A tyrosine on a strand of the target marks this binding site, with a histidine-bearing loop and a helical face of leucines and polar residues nearby. The target is a ribosomal L7Ae/L30e/S12e/Gadd45 family protein from Savagea, and the binder is a nanobody. All structures here are predictions, and every verdict on binding is computed from them, not measured.

Target sequence: MSYEKVAKANQTIIGIKQTLKTIRAGKAVEIVIAHDADANLLLPILEEANKRQLPVTYVESKKALGEAAGIQVAASIVTLIE

Starting nanobody: QVQLVESGGGLVQAGGSLRLSCAASGSIFSGKTVGWYRQAPGKQRELVAAITYLGSAGYADSVKGRFTLSRDNAKNTVYLQMNSLKPEDTAVYYCNVIDIRNYWGQGTQVTVSS

The two are predicted to dock like this:
């Protein structure tokens, strides 16, 4: 279900730096985080998401999340816009 | 309603250690990332450590190497081991689930004297 939401999303942002920029611009609607993601890389995003009360959805793996986002690499986080 | 209860704070000398605990009601930590925050007087609350459901922990640069975050999913409890404490670590420490909810408890005071 959560992977399908990513696959069907109108627009997505992938990657730590782009996600942080999108959250700070007020354009993020939801963030999707893999359980096996490296928390050190996620810390600034987690802080911003909590401050802004953004919905956070957790999924099982980076590999499956990357596949759902249509990329050929694992994704620790995918950000939904609109 | 009591959702998260922080404990373990106190007064210690610089270089000392404390172990903080955060116990949750029910299953509110299940499948979630949990963060430890701190707020010093006159400063904004800051995220200092977070731990994913599978146990990957991340730390702010200011505490990296000195703090260790762990979780016991069966007990719905997270622990922050704070070593080599410095006066600048003085703050009220809070835990919270990182999702849409933003409820803050009273926290636990940590005071590090020089």
């Amino acid at each position: 279900m959560s992977y399908e939401k990513v696959a069907k999303a109108n627009q997505t942002i992938i990657g730590i730096k782009q996600t942080l920029k999108t959250i700070r611009a007020g354009k993020a609607v939801e963030i999707v985080i893999a359980h096996d993601a490296d928390a050190n890389l996620l810390l600034p995003i987690l802080e911003e998401a909590n401050k802004r009360q953004l919905p956070v959805t957790y999924v099982e793996s980076k590999k499956a999340l990357g596949e759902a986002a249509g990329i050929q690499v694992a994704a620790s986080i995918v950000t939904l816009i609109e | 309603q009591v959702q998260l209860v922080e404990s373990g704070g106190g007064l210690v000398q610089a270089g000392g250690s404390l172990r903080l605990s955060c116990a949750a009601s029910g299953s509110i930590f299940s499948g979630k990332t949990v963060g430890w925050y701190r707020q010093a007087p006159g400063k904004q609350r800051e995220l200092v450590a977070a731990i994913t459901y599978l146990g990957s922990a991340g730390y702010a640069d200011s505490v990296k190497g000195r703090f260790t975050l762990s979780r016991d999913n069966a007990k719905n409890t997270v622990y922050l081991q704070m070593n080599s404490l410095k006066p600048e670590d003085t703050a009220v420490y809070y835990c919270n689930v990182i999702d849409i909810r933003n409820y803050w408890g009273q926290g636990t005071q940590v005071t590090v004297s020089s």

Numbering runs sequentially along each chain, not by an antibody scheme. In the starting model, the binder's CDR1 rests on that tyrosine, target Tyr58, while CDR2 meets the loop around target His35. CDR3 lies along the target strand, and framework residues face the helix carrying target Leu43, Leu46, Glu47 and Asn50. Each variant is made from, and compared with, the best design so far, called the template.

What happens with K32I in CDR1 and I98G in CDR3? The variant is expected to be a weaker binder. Binder Lys32 lies against target Tyr58, whereas isoleucine only brushes target His35. Binder Ile98 packs against target Leu46 and makes a backbone hydrogen bond to Tyr58, and glycine keeps neither. New contacts appear at target Asn50 and Pro55, but the loosened hold on Tyr58 may outweigh them.

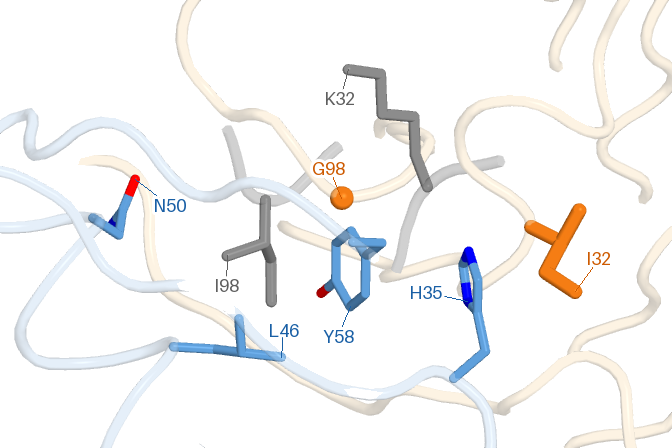
I98G and K32I near target His35, Leu46 and Tyr58, with old side chains gray, new ones orange and target residues blue. Only one of the repeated predictions is pictured each time, with dashes for its possible hydrogen bonds; some don't hold up in repeat predictions, and the text doesn't count them.

How do L54N and S56H in CDR2 fare alongside V97H and N102Y in CDR3? They are strongly disfavored by the calculation. In the template, binder Leu54 covers target His35 and Asp36, and binder Ser56 hydrogen-bonds to the backbone of target Ala39; the two CDR3 residues contribute little contact. The variant has no reliable pose, so its new contacts are unknown.

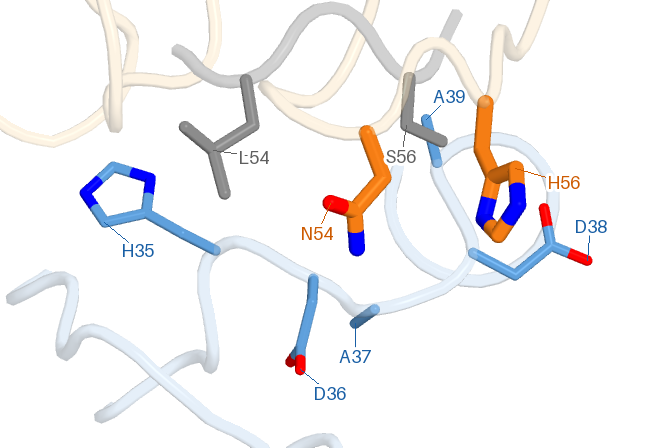
S56H and L54N beside the target stretch from His35 to Ala39.

What if S56H comes instead with K32I, Y59F and N102Q? A much weaker binder is expected, again without a trustworthy pose. Binder Tyr59 bonds to target Asn40 through its backbone, which phenylalanine could also do. Histidine may be too bulky to replace the small hydroxyl of binder Ser56, though neither variant tests it alone.

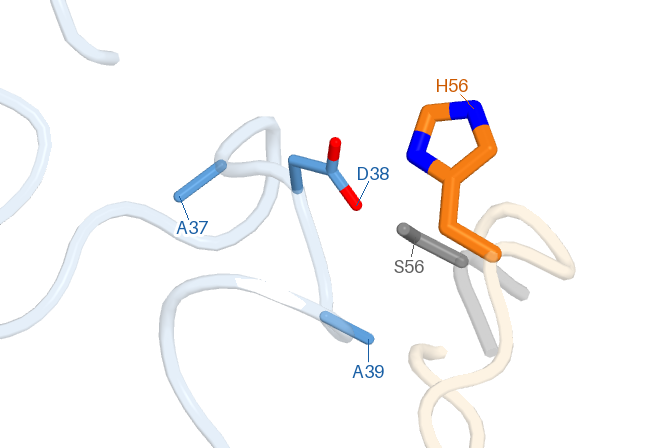
S56H next to target Ala37, Asp38 and Ala39.

Where do G58S, Y59R and N102E take the design? The calculation disfavors them heavily and cannot place the nanobody with confidence. Binder Gly58, in CDR2, skims target Ala39, Asn40 and Leu43. A glycine this near the helix may leave little room for a side chain, but the other edits could matter too.

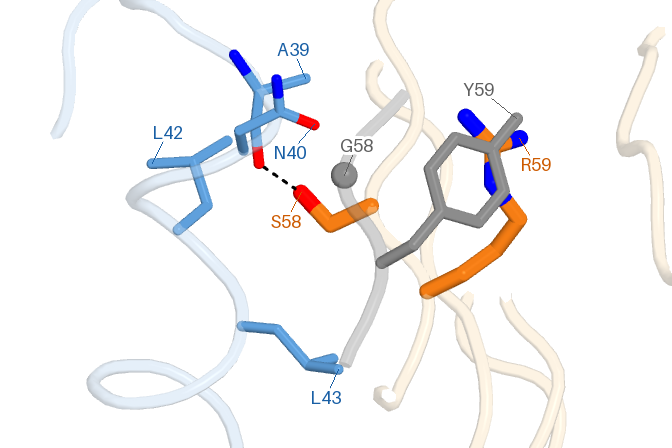
G58S and Y59R facing target Ala39, Asn40 and Leu43.

And the CDR2 pair S56N and G58R? This variant is expected to bind far more weakly, and its pose is unresolved. Both edits enlarge small residues that face target Ala39. Asparagine can donate a hydrogen bond as serine does, but at a longer reach, so crowding at either position is a plausible explanation.

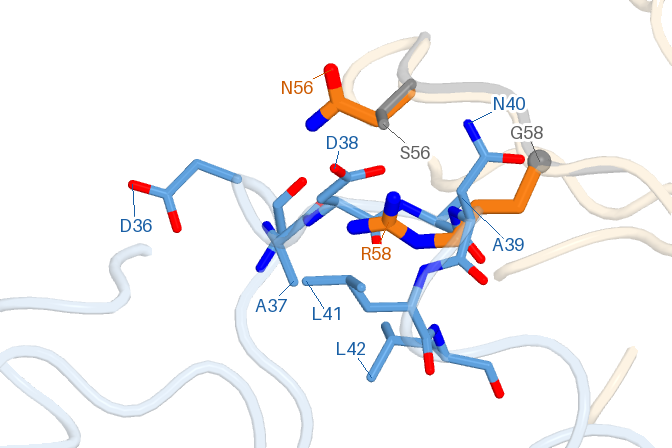
G58R and S56N near target Asp38, Ala39 and Asn40, with the variant laid onto the template's pose.

What comes of Y53R and L54Y in CDR2, with D99L and I100M in CDR3? The set is sharply disfavored by the calculation. In the template, binder Tyr53 and Leu54 both lean on target His35, binder Ile100 sits on target Pro55, and binder Asp99 makes only glancing contact. Both ends of the interface change at once, and without a dependable pose the cause stays open.

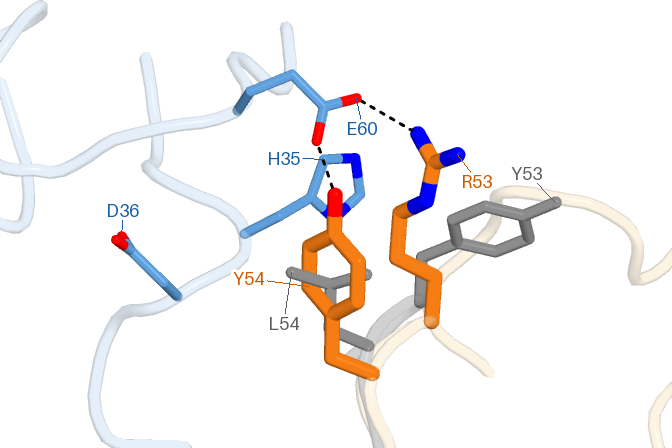
L54Y and Y53R near target His35, Asp36 and Glu60.

How does L54N do with only V97Q for company? The expectation is a weaker binder. Where binder Leu54 packs against target His35 and Asp36, the polar asparagine just grazes Asp36. Binder position 97 has no consistent contact before or after. Some contacts form elsewhere, but backbone hydrogen bonds from binder Leu47 to target Glu47 and from binder Tyr59 to target Asn40 disappear. Poorer coverage of the His35 loop is a likely contributor.

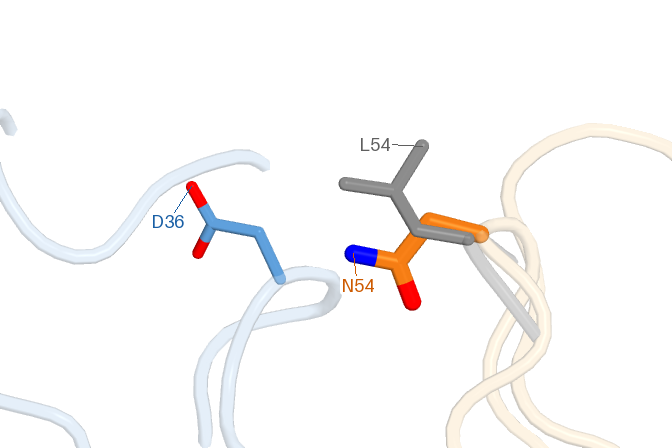
L54N beside target Asp36, with the old binder laid onto the new pose.

What about K32R, G58N, Y59R and I100V? Together they are expected to make a much weaker binder. K32R keeps the charge beside target Tyr58, and I100V trims the side chain on target Pro55. The edits at binder positions 58 and 59 are more drastic and could crowd the region around target Asn40, but no convincing pose emerges to check this.

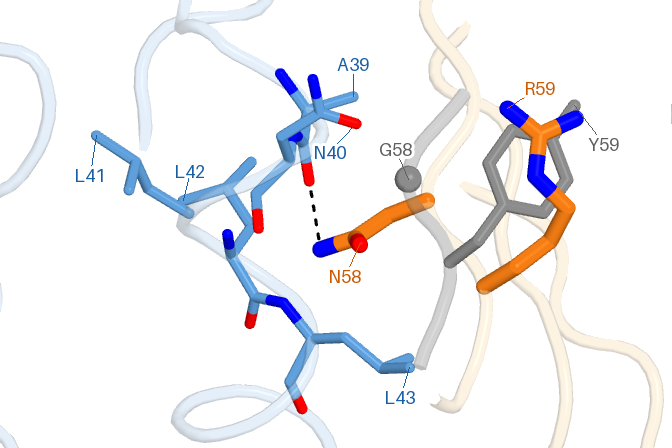
G58N and Y59R against the target stretch from Ala39 to Leu43.

How does the calculation treat G58A with N102G? It disfavors the pair. Binder Ala58 packs against target Ala39, Asn40 and Leu43, which glycine only skims, while binder position 102 loses its faint contact with target Asn50 and Gln53. Binder Ser56 gains a hydrogen bond to target Asp38, but the backbone bonds to target Glu47 and Asn40 are lost. Even a methyl group may wedge the surfaces apart here, although N102G could share the blame.

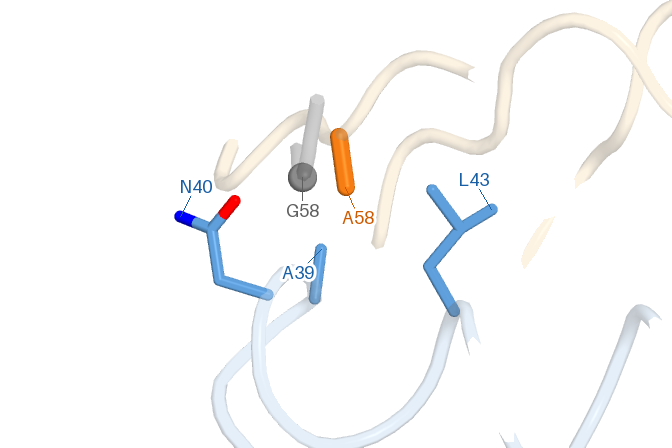
G58A facing target Ala39, Asn40 and Leu43.

What is the effect of K32H and R101Y? The variant is expected to be a weaker binder. Binder Arg101 has no lasting contact, whereas tyrosine there packs along target Gln53, Leu54 and Pro55 and hydrogen-bonds to the backbone of target Leu54 and Val56. However, binder His32 gives up the packing on target Tyr58, and binder Ile98 loses its backbone bond to that residue. Binder Asp99 now meets Tyr58, but the original grip seems to be worth more than these additions.

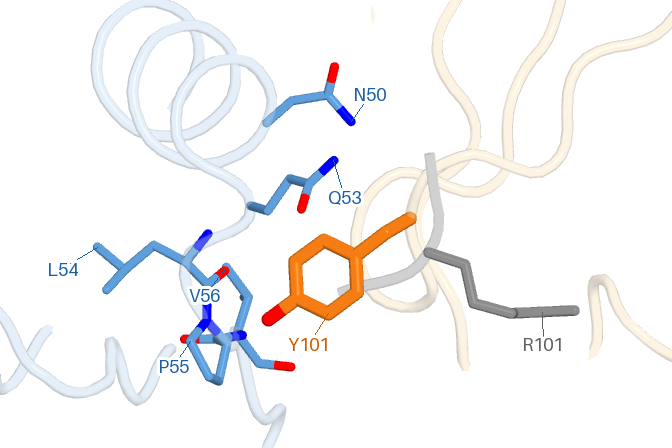
R101Y beside target Gln53, Leu54, Pro55 and Val56.

How do T52D, G58R, V97M and I98V fare together? They are strongly disfavored by the calculation, which finds no secure pose. Binder Thr52 hydrogen-bonds to the backbone of target His35, and aspartate lacks its donor hydroxyl. Valine at binder position 98 has less reach toward target Leu46, and Gly58 of the binder again acquires a long side chain. Any of these could hurt.

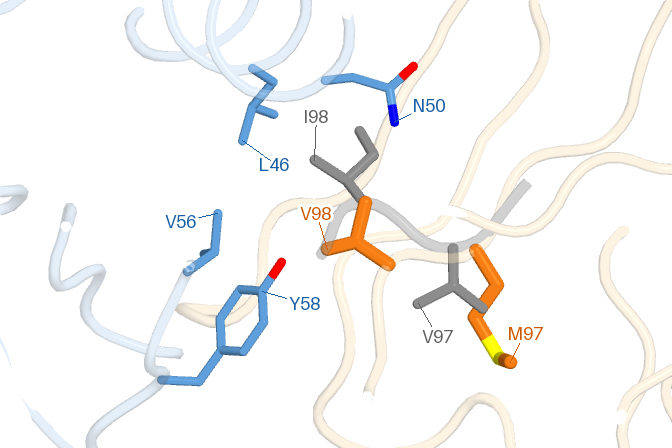
I98V and V97M near target Leu46, Val56 and Tyr58, with the variant laid onto the template's pose.

What follows from A50P in CDR2 and I100R in CDR3? This variant is favored by the calculation and becomes the template. Binder Ala50 has only light contact with the helix, while proline's nonpolar ring packs against target Leu43 and Leu46. Binder Arg100 rests on target Pro55 just as isoleucine does. The added hydrophobic contact may help, but the two edits cannot be separated.

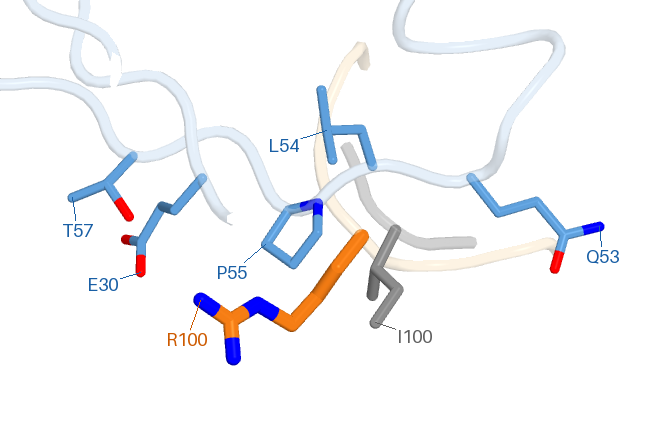
I100R near target Glu30, Pro55 and Thr57.

On this template, how do K32M, T33V, I98N and N102S perform? The result is expected to be a stronger binder, and all four edits carry forward. In CDR1, Met32 keeps the packing on target Tyr58, and Val33, with a methyl replacing threonine's hydroxyl, reaches target Leu46 as well as Tyr58. Binder Asn98 gives up isoleucine's contact with Leu46 but keeps the backbone bond to Tyr58, packs on target Val56 and hydrogen-bonds to the backbone of target Leu54.

Binder position 102 trades packing on target Gln53 for a hydrogen bond to target Asn50, which binder Asn96 now also engages. Binder Arg100 leaves target Pro55 and pairs backbone to backbone with Val56. Some helix contacts lapse, but the arrangement appears to suit the site: CDR1 covers nonpolar surface while CDR3 satisfies exposed polar groups.

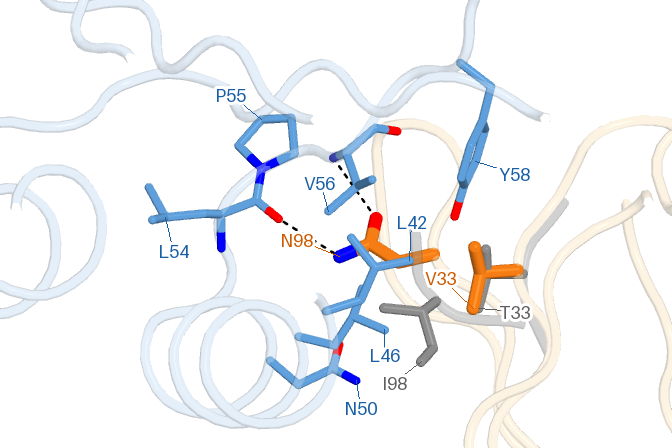
I98N and T33V among target Leu46, Leu54, Val56 and Tyr58.

What do T52H and L54M bring to CDR2? A far weaker binder is expected. Binder Thr52 now packs on target Ala39; histidine keeps that contact, adds target His35 and Leu42, and hydrogen-bonds to the backbone of His35 and Ala37. Yet binder Met54 loses leucine's hold on target His35 and Asp36, and binder Asn98 loses its backbone bond to target Tyr58. The larger ring may shift the nanobody, gaining local contacts at a cost elsewhere.

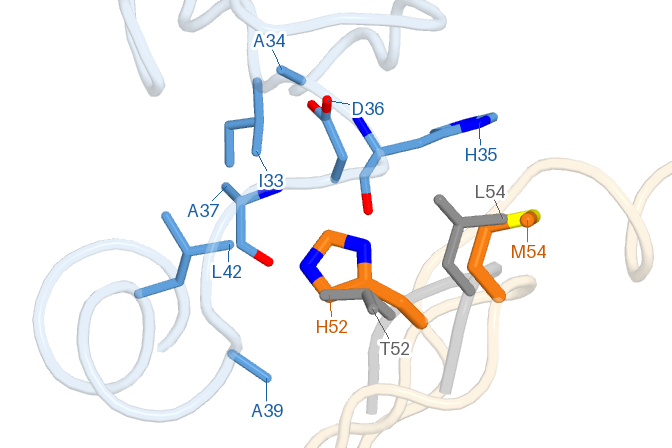
T52H and L54M near target His35, Asp36, Ala37 and Ala39.

And I28T, P50A and L54R? The calculation favors this variant, which becomes the template. Binder Arg54 preserves leucine's packing on target His35 and Asp36 and adds a hydrogen bond to the backbone of target Glu60. Its long, positively charged side chain plausibly suits this acidic corner, though it is not tested alone. Binder position 28 makes no regular contact either way. Restoring binder Ala50 keeps target Leu43 and releases Leu46, so proline is evidently dispensable here.

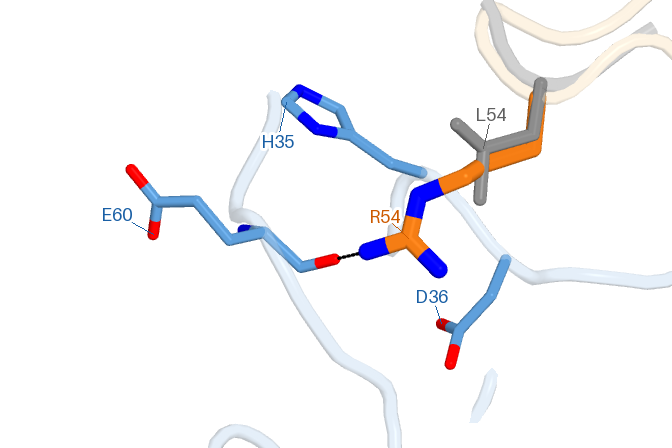
L54R beside target His35, Asp36 and Glu60.

What happens with G31D, R100S and S102D? They are heavily disfavored by the calculation. Binder Arg100 pairs with the backbone of target Val56 and packs on Thr57, whereas serine lies against target Gln53 and Leu54. Binder position 102 switches its hydrogen bond from target Asn50 to Gln53, and binder Asp31, like glycine, makes only slight contact. Binder Tyr37 also loses target Asn50, and binder Met32 loses target Tyr58. CDR3 seems to slip along the target, perhaps encouraged by the added negative charge.

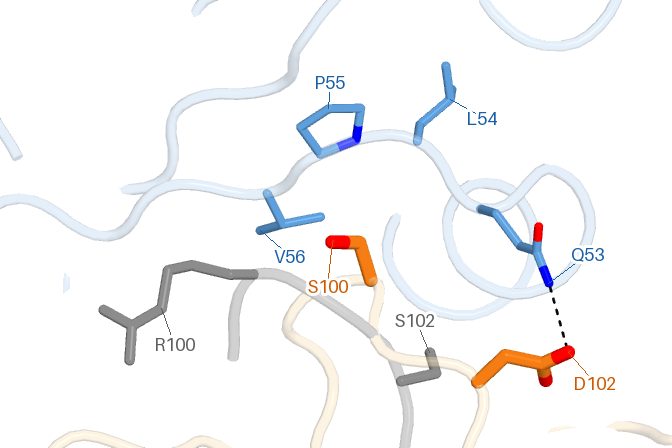
R100S and S102D near target Gln53, Leu54 and Val56, with the old binder laid onto the new pose.

The best design overall is the template carrying I28T, K32M, T33V, L54R, I98N, I100R and N102S. It has a confidently modelled interface and is expected to be a much stronger binder than the starting nanobody.

Final nanobody: QVQLVESGGGLVQAGGSLRLSCAASGSTFSGMVVGWYRQAPGKQRELVAAITYRGSAGYADSVKGRFTLSRDNAKNTVYLQMNSLKPEDTAVYYCNVNDRRSYWGQGTQVTVSS

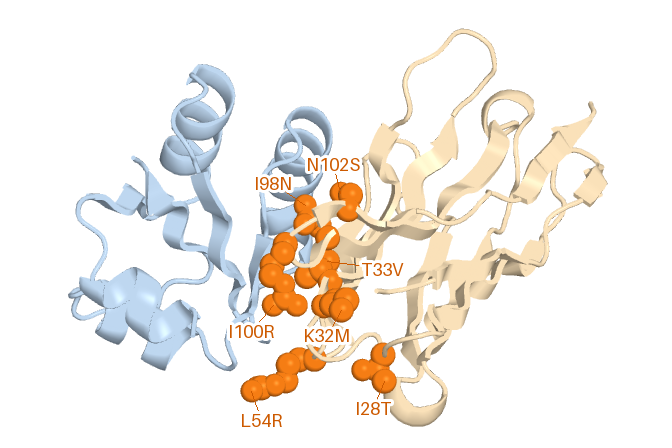
The final complex, with the target pale blue, the binder pale orange and side chains that differ from the start as orange spheres.

For this target, the predictions favor nonpolar packing on its Tyr58 and Leu46, supplied by binder Met32 and Val33, with binder Leu47 and Ala50 covering its Leu43. They favor a CDR3 that follows the target strand, with binder Asn98 bonding to the backbone of target Leu54, Val56 and Tyr58, and binder Arg100 pairing with Val56. Target Asn50 takes neutral hydrogen-bonding partners: binder Tyr37, Asn96, Asn98 and Ser102. At the target's His35 loop, the preferred arrangement has binder Tyr53 on the histidine, a long Arg54 reaching target Glu60, and small residues at binder positions 52, 56 and 58.

The predictions weigh against enlarging those three small residues, loosening the grip on target Tyr58, or drawing CDR3 away from target Asn50 and Val56, even when new contacts come in exchange. Because every variant combines edits, these preferences are firmer as a pattern than for any single residue.